Scientist: The target is the phosphocarrier protein NPr from Lentisphaerota: MVTKQTTVRNAYGIHCRPSGVIAKAAQGYDGKIEIKGPDGATAHPGSVLALLGLALTCGDTVQVTVEGPNEETMCNRLIELFEANFDFQR

The starting antibody Fv is: VH: QVQLVQSGAEVKKPGASVKVSCKASGYTFTDYYIHWVRQAPGQGLEWMGYISDDDGYTKYAQNFQDRVTMTRDTSISTAYMELSRLRSDDTAVYYCARSDDEGYYIIGMDYWGQGTTVTVSS VL: DIVMSQSPSSLSASVGDRVTITCKSSQSLALTVSKINLLAWYQQKPGKSPKLLIYWASKLQSGVPDRFSGSGSGTDFTLTISSLQPEDFATYYCQQPYILFTFGQGTKLEIK

Structure prediction before any mutation:
Amino acid sequence: MVTKQTTVRNAYGIHCRPSGVIAKAAQGYDGKIEIKGPDGATAHPGSVLALLGLALTCGDTVQVTVEGPNEETMCNRLIELFEANFDFQR
Amino acid sequence: QVQLVQSGAEVKKPGASVKVSCKASGYTFTDYYIHWVRQAPGQGLEWMGYISDDDGYTKYAQNFQDRVTMTRDTSISTAYMELSRLRSDDTAVYYCARSDDEGYYIIGMDYWGQGTTVTVSS
Amino acid sequence: DIVMSQSPSSLSASVGDRVTITCKSSQSLALTVSKINLLAWYQQKPGKSPKLLIYWASKLQSGVPDRFSGSGSGTDFTLTISSLQPEDFATYYCQQPYILFTFGQGTKLEIK
């Protein structure tokens, strides 16, 4: 079991587009994933609606817990997505 | 050679607006962001906001949100900053500066314009 | 909002001196996986625009003399000038681009 924490950097937070990217990255993982917001609310990242329900805004702390196959790699991948600057052009 | 050339000094009365231009050359304009940063006499640097030179997406600092408008014209590689309802404490040098569009590993502002002095007479 | 605090506000030093300037952020600037710290240092000479010196806390911008170096991580960062030159008389700013863009208040370096 791996738990890591980061800060939401995106100026408009984890809105629909970032939530879709995160949900896709977690899709089909053969293990347990829990996302915890700053108020202690939790969500499974497999659902865009569940992620949107956390109402994560810029500057919010988010915690990612992963238990299962390649848990470190999956946790790192999700952490990087939560701290990504999605609205900044690439 | 990367260059940002700004419009000339402005003298304005309180309540007026000012529009400063920043013409870019020596790089692909639409691959970068243009920031606006001001510096009041004897003071530090104050970030005002940015514009994406590709799609015109903007983000403003909170204390400028209701008075600043940033635009660009990609056909002439030029960014603009307009500040309205000017007050005497808006007297400052206004800089444009570019940053890369790599938001994850952002390095900051690698090239700056020469600055535009805006004086708001009381 | 990430607050950036520099210390000292001003200092005087002689040519050849080693100078250190500190910058403290109100929260960590480190990316969680890569451990890269998103912090930049700028030099501004009187009447001139700022010049980028250091990015990612410790990487030297092209064209900057190697007497300049940056160090630190998390919330505590240092700019060092190993042997002060007359042209290093300037004001120095740290800046975080981690969440939006915030400058420190500046450190004025005067040559004795």

Where do they meet?

Colleague: Every structure and binding effect here is a computer prediction rather than a measurement. Numbering runs sequentially along each chain. Target F88 lies against heavy-chain Y33, Y50 and I106 and light-chain F101. Both CDR3 loops hydrogen-bond to target R9, CDR-H2 covers target A11 and Y12, and CDR-L1 meets the target helix carrying I79, E80 and E83.

Scientist: Take heavy-chain Y33→W/K59→G. In CDR-H1, Y33 rests on target F88, while K59 in CDR-H2 covers target A11 and Y12. What happens?

Colleague: The candidate underperforms in silico. W33 touches target D87 as well as F88, but G59 makes no lasting contact, and heavy-chain Y104 loses target E80 and E83. Removing the lysine's packing may outweigh the larger ring, though the effects aren't separated.

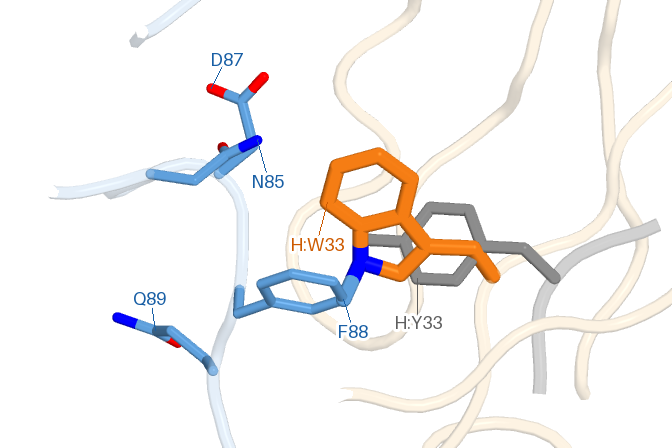
Heavy-chain Y33→W, with the old side chain gray, the new one orange, and target N85, D87, F88 and Q89 blue. Here and below, any dashes link polar atoms that lie close in one sampled model; some don't hold up in repeat predictions, and the text doesn't count them.

Scientist: What about heavy-chain D101→V/light-chain I99→K? D101 in CDR-H3 grazes target F88 and Q89, and I99 in CDR-L3 lies against target R9 and C58.

Colleague: Predicted binding is sharply reduced. No reliable bound arrangement emerges, so there are no contacts to interpret. Repulsion between the lysine and target R9 is only a guess.

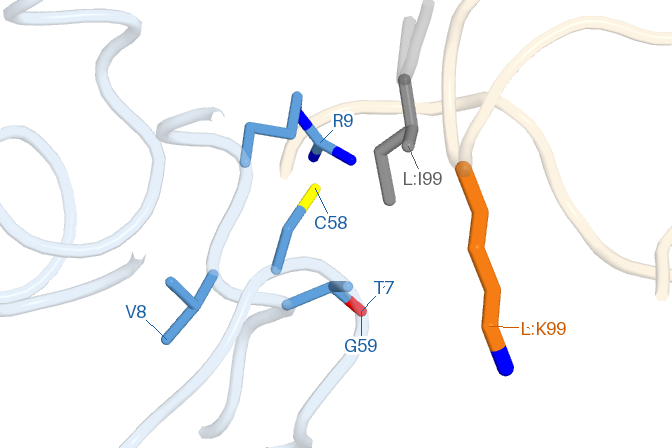
Light-chain I99→K with target T7, R9 and C58.

Scientist: Heavy-chain S52 in CDR-H2 has no stable contact with the target. How does S52→P fare?

Colleague: It is favored by the calculation and becomes the baseline. Proline makes no stable contact either, but heavy-chain T58 gains a backbone hydrogen bond to target Y12, while light-chain I99 loses target C58. Proline restricts the backbone, so it may help by shaping the loop.

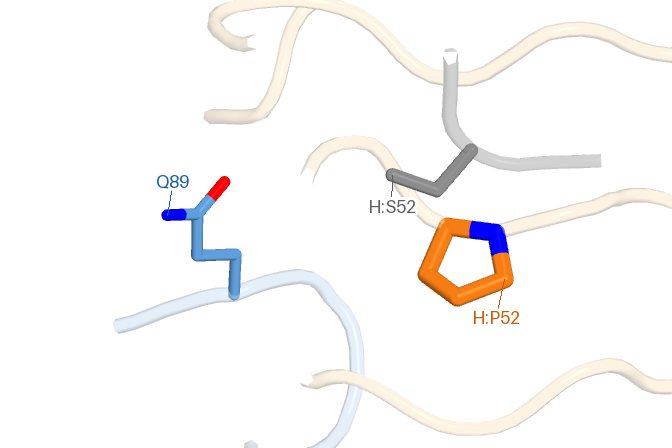
Heavy-chain S52→P with target Q89.

Scientist: And heavy-chain I106→S, in CDR-H3, where isoleucine leans on target F88?

Colleague: The modelled interaction gets weaker. Serine only brushes target R9, N85 and F88, and heavy-chain G103 loses its backbone hydrogen bond to target R9. A small polar group probably cannot replace the hydrophobic surface against the phenyl ring.

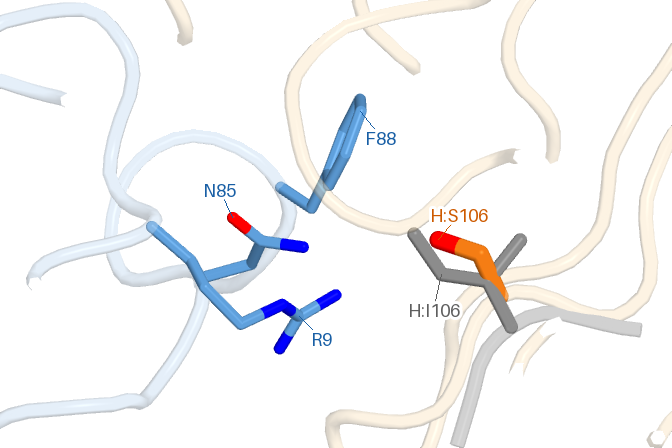
Heavy-chain I106→S with target R9, N85 and F88.

Scientist: Consider heavy-chain Y33→P/D101→S. Y33 now touches target F88 and hydrogen-bonds to the target backbone from D87 to Q89. D101 only skims target F88, Q89 and R90.

Colleague: Predicted binding is improved, and both mutations join the baseline. P33 still touches target F88, while S101 packs against that residue and bonds to its backbone. Heavy-chain H35 also reaches target F88, and heavy-chain Y32 engages target R90, although CDR-H3 loses backbone bonds to target R9. Smaller residues may let the target's tail settle closer, but the credit belongs to the pair.

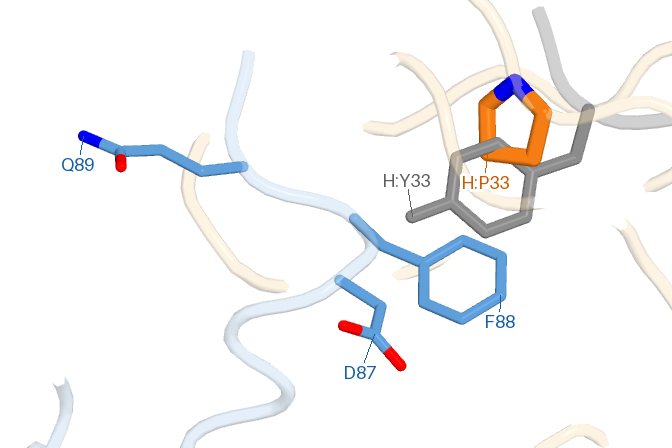
Heavy-chain Y33→P with target D87, F88 and Q89.

Scientist: What of heavy-chain Y105→K/light-chain P97→S? Y105 in CDR-H3 hardly reaches target E80, and P97 in CDR-L3 has a backbone hydrogen bond to target R9.

Colleague: This candidate outperforms in silico and is the new baseline. S97 keeps that bond, and K105 merely grazes target F88. Neighbouring heavy-chain Y104 gains packing and a backbone-to-backbone hydrogen bond with target N85, while light-chain I99 loses target R9. The benefit may come from loop rearrangement, through either mutation or both.

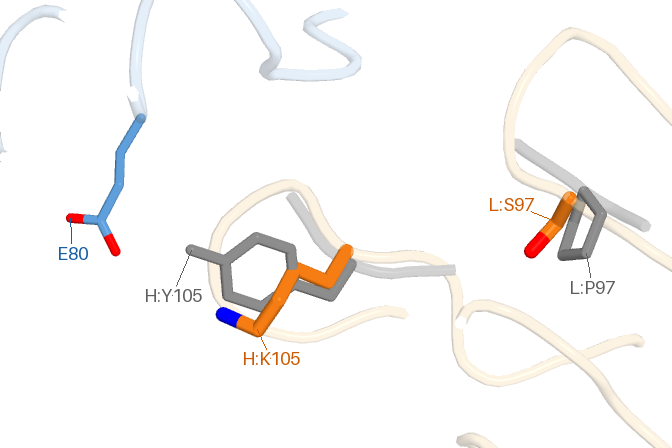
Light-chain P97→S and heavy-chain Y105→K with target E80.

Scientist: Heavy-chain S101→D/K105→Y restores two starting residues. S101 currently touches target F88 and bonds to the backbone of target F88 and R90, while K105 has just its glancing contact. The result?

Colleague: It is strongly disfavored by the calculation. D101 still touches target F88, and both it and heavy-chain D53 form salt bridges with target R90. Y105 barely reaches target E80. A charge beside the phenyl ring may be costly to strip of water, though the tyrosine could contribute. New salt bridges don't guarantee a predicted gain.

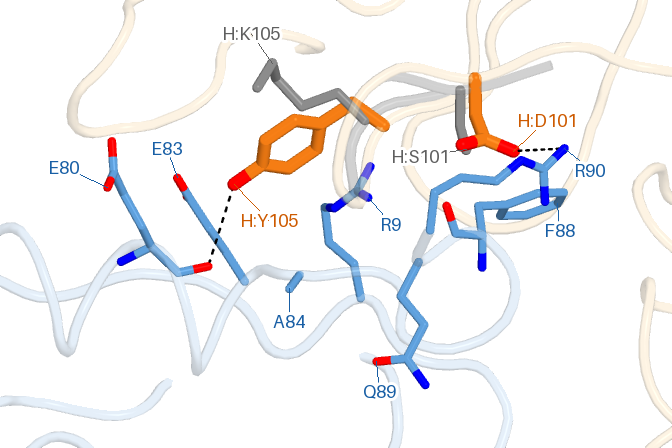
Heavy-chain S101→D/K105→Y with target residues including E80, F88 and R90.

Scientist: Light-chain L31 in CDR-L1 sits against target R9 and E83. What does L31→Y do?

Colleague: It is expected to hurt badly. Tyrosine touches the same residues, but light-chain S97 and Y98 lose their backbone hydrogen bonds to target R9, with Y98 making a different bond to it. The bulkier ring plausibly nudges the arginine out of its seat against CDR-L3.

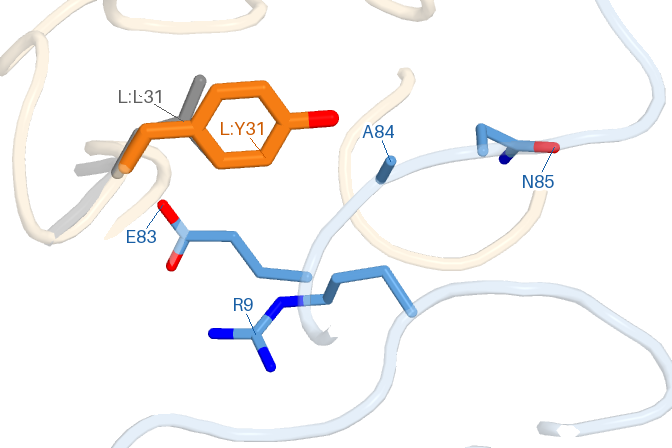
Light-chain L31→Y with target R9, E83, A84 and N85.

Scientist: And heavy-chain D54→Y/Y104→G? D54 in CDR-H2 has no steady partner. Y104 lies along target A84, N85, F86 and Q89, with its backbone bond to N85.

Colleague: Predicted binding is essentially unchanged, so the baseline stays. Y54 skims target R17, F86 and Q89, and G104 only brushes the target's tail. The contacts don't explain why losing so much packing costs so little. Y104 may be dispensable, or Y54 may compensate.

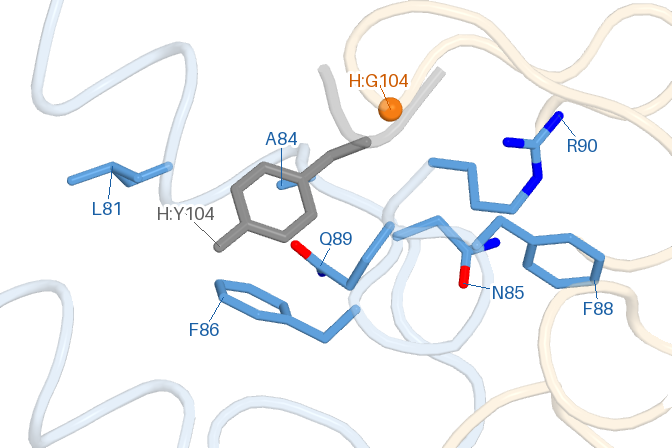
Heavy-chain Y104→G with target residues including A84, N85, F86 and Q89.

Scientist: How about heavy-chain P52→Y/S101→K? P52 now rests on target D87, and S101 holds the backbone of target F88 and R90.

Colleague: The pair underperforms in silico. Y52 meets target R90, and K101 touches target F88 without the hydrogen bonds. Heavy-chain Y32 loses target R90, and heavy-chain T58 loses the bond to target Y12 that arrived with proline. That fits a loop-shaping role for P52, although the long, charged lysine may also be responsible.

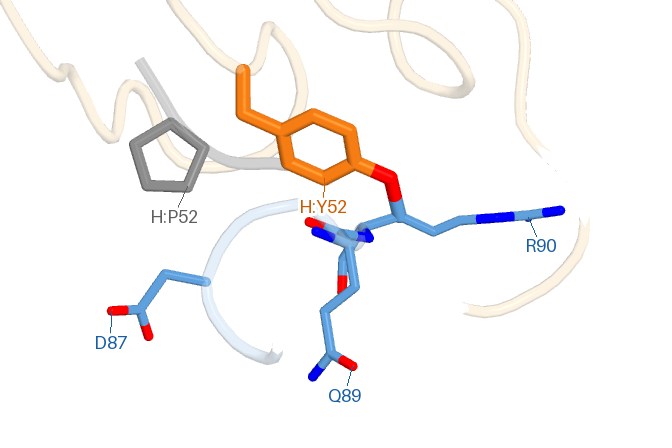
Heavy-chain P52→Y with target D87, Q89 and R90.

Scientist: What if that same serine, bonded to the target backbone, changes alone, as heavy-chain S101→T?

Colleague: The calculation finds little difference, and serine stays. Threonine keeps the packing on target F88 but lacks the hydrogen bonds, while light-chain I99 regains target R9. Those bonds therefore seem not to be essential, at least with a small, neutral replacement.

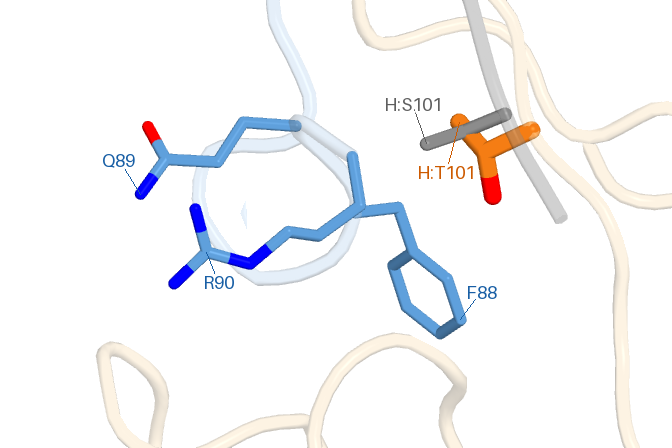
Heavy-chain S101→T with target F88, Q89 and R90.

Scientist: Take heavy-chain H35→Y/light-chain I99→Y. H35 in CDR-H1 contacts target F88, and I99 contacts target C58.

Colleague: The modelled interaction gets much weaker. Each tyrosine keeps its predecessor's partner, and heavy-chain S99 also reaches target F88, so the contacts offer no explanation. Crowding by either larger ring is possible.

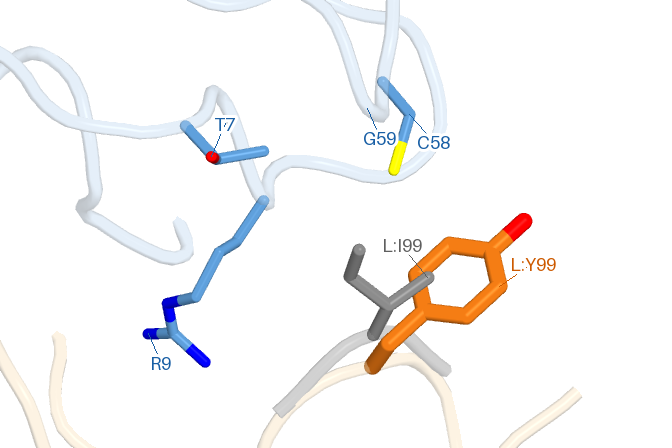
Light-chain I99→Y with target T7, R9, C58 and G59.

Scientist: What happens with light-chain T32→K/S34→E in CDR-L1? T32 hydrogen-bonds to target T6 and E83 and lies against target I79, while S34 just grazes target E80.

Colleague: Predicted binding is greatly reduced. K32 holds no stable contact, and E34 puts a negative charge near the negative target E80. Some heavy-chain contacts with the target's tail also disappear. Both the lost threonine bonds and charge repulsion are plausible causes.

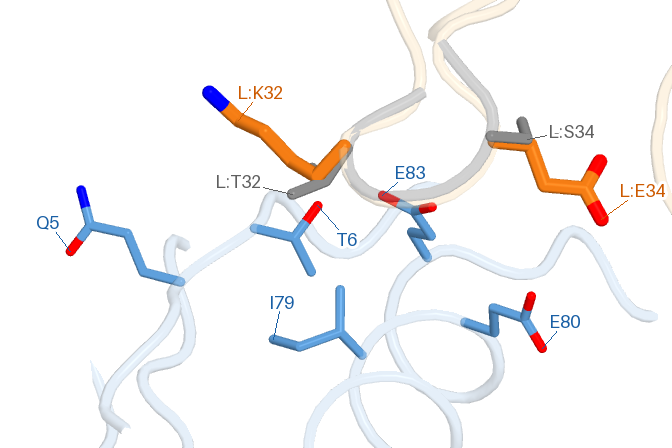
Light-chain T32→K/S34→E with target Q5, T6, I79, E80 and E83.

Scientist: Heavy-chain Y32 in CDR-H1 lies against target R90 and hydrogen-bonds to it. And Y32→F?

Colleague: It performs about the same in silico and isn't carried forward. Without the hydroxyl, the ring has no steady target contact, which suggests that this link to the target's terminal arginine contributes little.

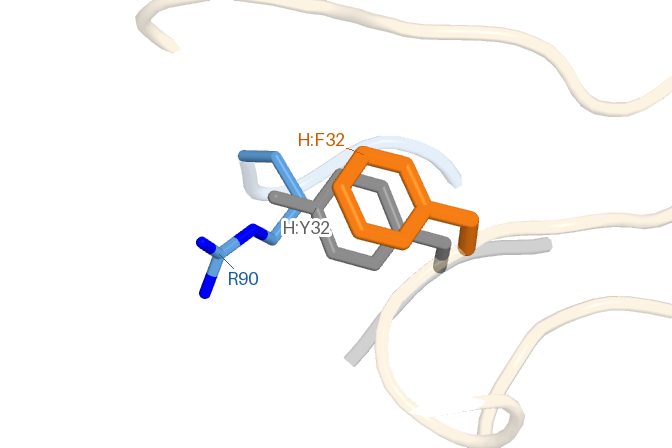
Heavy-chain Y32→F with target R90.

Scientist: How does heavy-chain Y57→Q/S101→N fare? Y57 in CDR-H2 rests on target Y12, and S101 has its bonds to target F88 and R90.

Colleague: The modelled interaction holds roughly level, leaving the baseline in place. Q57 still touches target Y12, and N101 keeps packing on target F88 and bonding to F88 and R90. These neutral polar replacements apparently do much the same jobs.

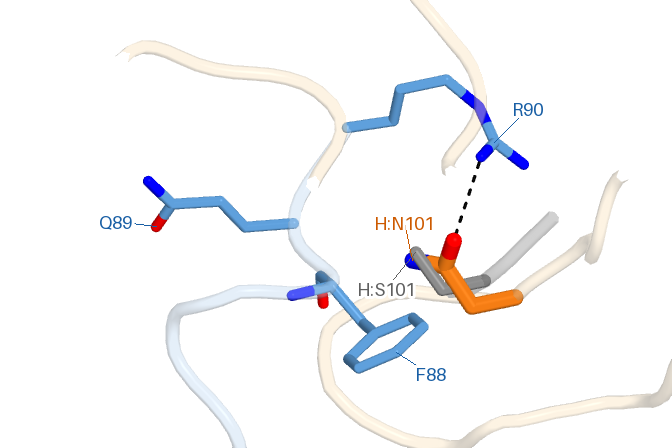
Heavy-chain S101→N with target F88, Q89 and R90.

Scientist: Consider heavy-chain S101→V/light-chain L31→G, changing the serine beside target F88 and the leucine against target R9 and E83.

Colleague: The calculation heavily disfavors it. Valine touches target F88 without hydrogen bonds, and glycine scarcely reaches target R9 or E83. A new salt bridge from heavy-chain K105 to target E80 doesn't rescue it. Since similarly shaped threonine is tolerated at heavy-chain 101, I suspect the missing leucine, but valine isn't cleared.

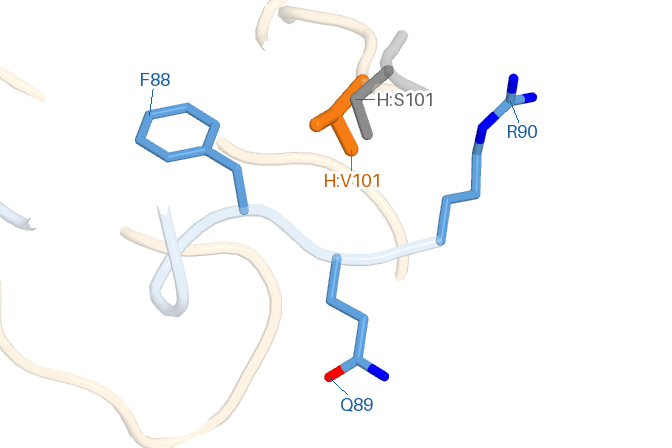
Heavy-chain S101→V with target F88, Q89 and R90.

Scientist: What about heavy-chain D54→H, where the aspartate has no lasting target contact?

Colleague: It is expected neither to help nor to hurt, so aspartate remains. Histidine brushes target R17, F86 and Q89, and heavy-chain D53 gains a bond to the backbone of target Q89. The position seems peripheral, consistent with the earlier tyrosine there.

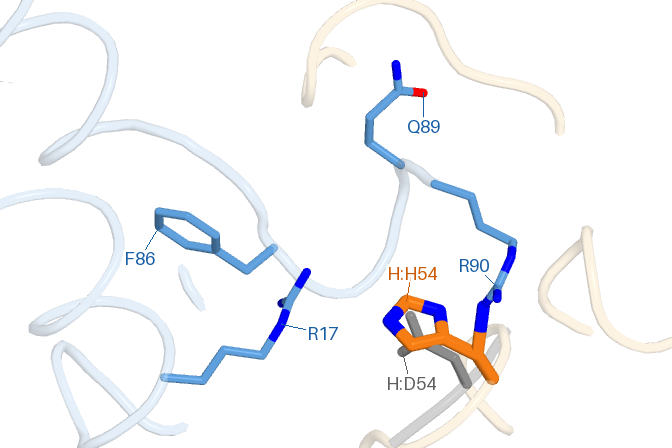
Heavy-chain D54→H with target R17, F86, Q89 and R90.

Scientist: Light-chain Y98 in CDR-L3 lies against target R9 and makes a backbone hydrogen bond to it. What does Y98→W do?

Colleague: Predicted binding is about unchanged, and the baseline stands. Tryptophan keeps both interactions and adds contact with target E83. Either aromatic ring can probably cover the arginine while leaving the backbone bond intact.

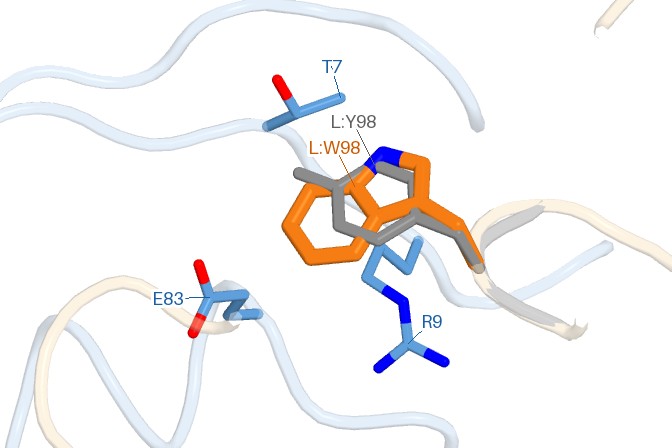
Light-chain Y98→W with target T7, R9 and E83.

Scientist: Which design comes out best overall?

Colleague: The one carrying heavy-chain Y33→P/S52→P/D101→S/Y105→K and light-chain P97→S. It far outperforms the start in silico, and its interface is confidently predicted. Its sequence is: VH: QVQLVQSGAEVKKPGASVKVSCKASGYTFTDYPIHWVRQAPGQGLEWMGYIPDDDGYTKYAQNFQDRVTMTRDTSISTAYMELSRLRSDDTAVYYCARSDSEGYKIIGMDYWGQGTTVTVSS VL: DIVMSQSPSSLSASVGDRVTITCKSSQSLALTVSKINLLAWYQQKPGKSPKLLIYWASKLQSGVPDRFSGSGSGTDFTLTISSLQPEDFATYYCQQSYILFTFGQGTKLEIK

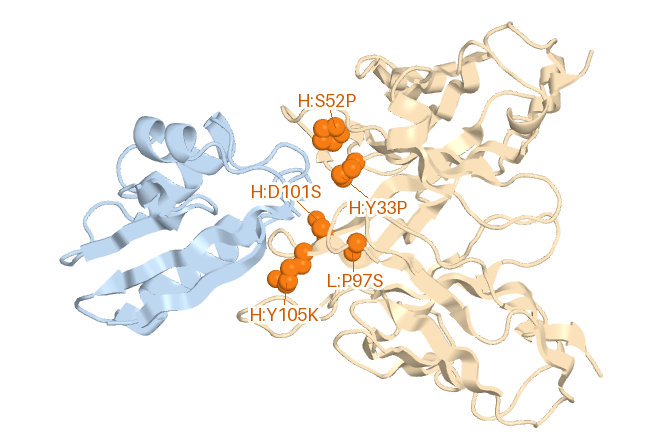
The final complex, with the target pale blue, the binder pale orange, and side chains that differ from the start as orange spheres.

Scientist: So what does this target want from a binder?

Colleague: The predictions favor a snug, largely hydrophobic surround for target F88, built from heavy-chain P33, H35, Y50 and I106 and light-chain F101. Beside it, heavy-chain 101 suits a small, neutral polar residue such as serine, threonine or asparagine. Proline is favored at heavy-chain 52, probably for loop shape.

At target R9, they favor leucine at light-chain 31, backbone hydrogen bonds from CDR-L3, and tyrosine or tryptophan at light-chain 98. Light-chain T32 ties in target T6 and E83. Heavy-chain 32, 54 and 57 look more tolerant.

Shrinking heavy-chain I106 to serine or enlarging light-chain L31 to tyrosine is expected to hurt. With less certainty, because the mutations come in pairs, the predictions also argue against charge at heavy-chain 101, tyrosine at heavy-chain 35, lysine or tyrosine at light-chain 99, lysine at light-chain 32, and an acidic side chain beside target E80.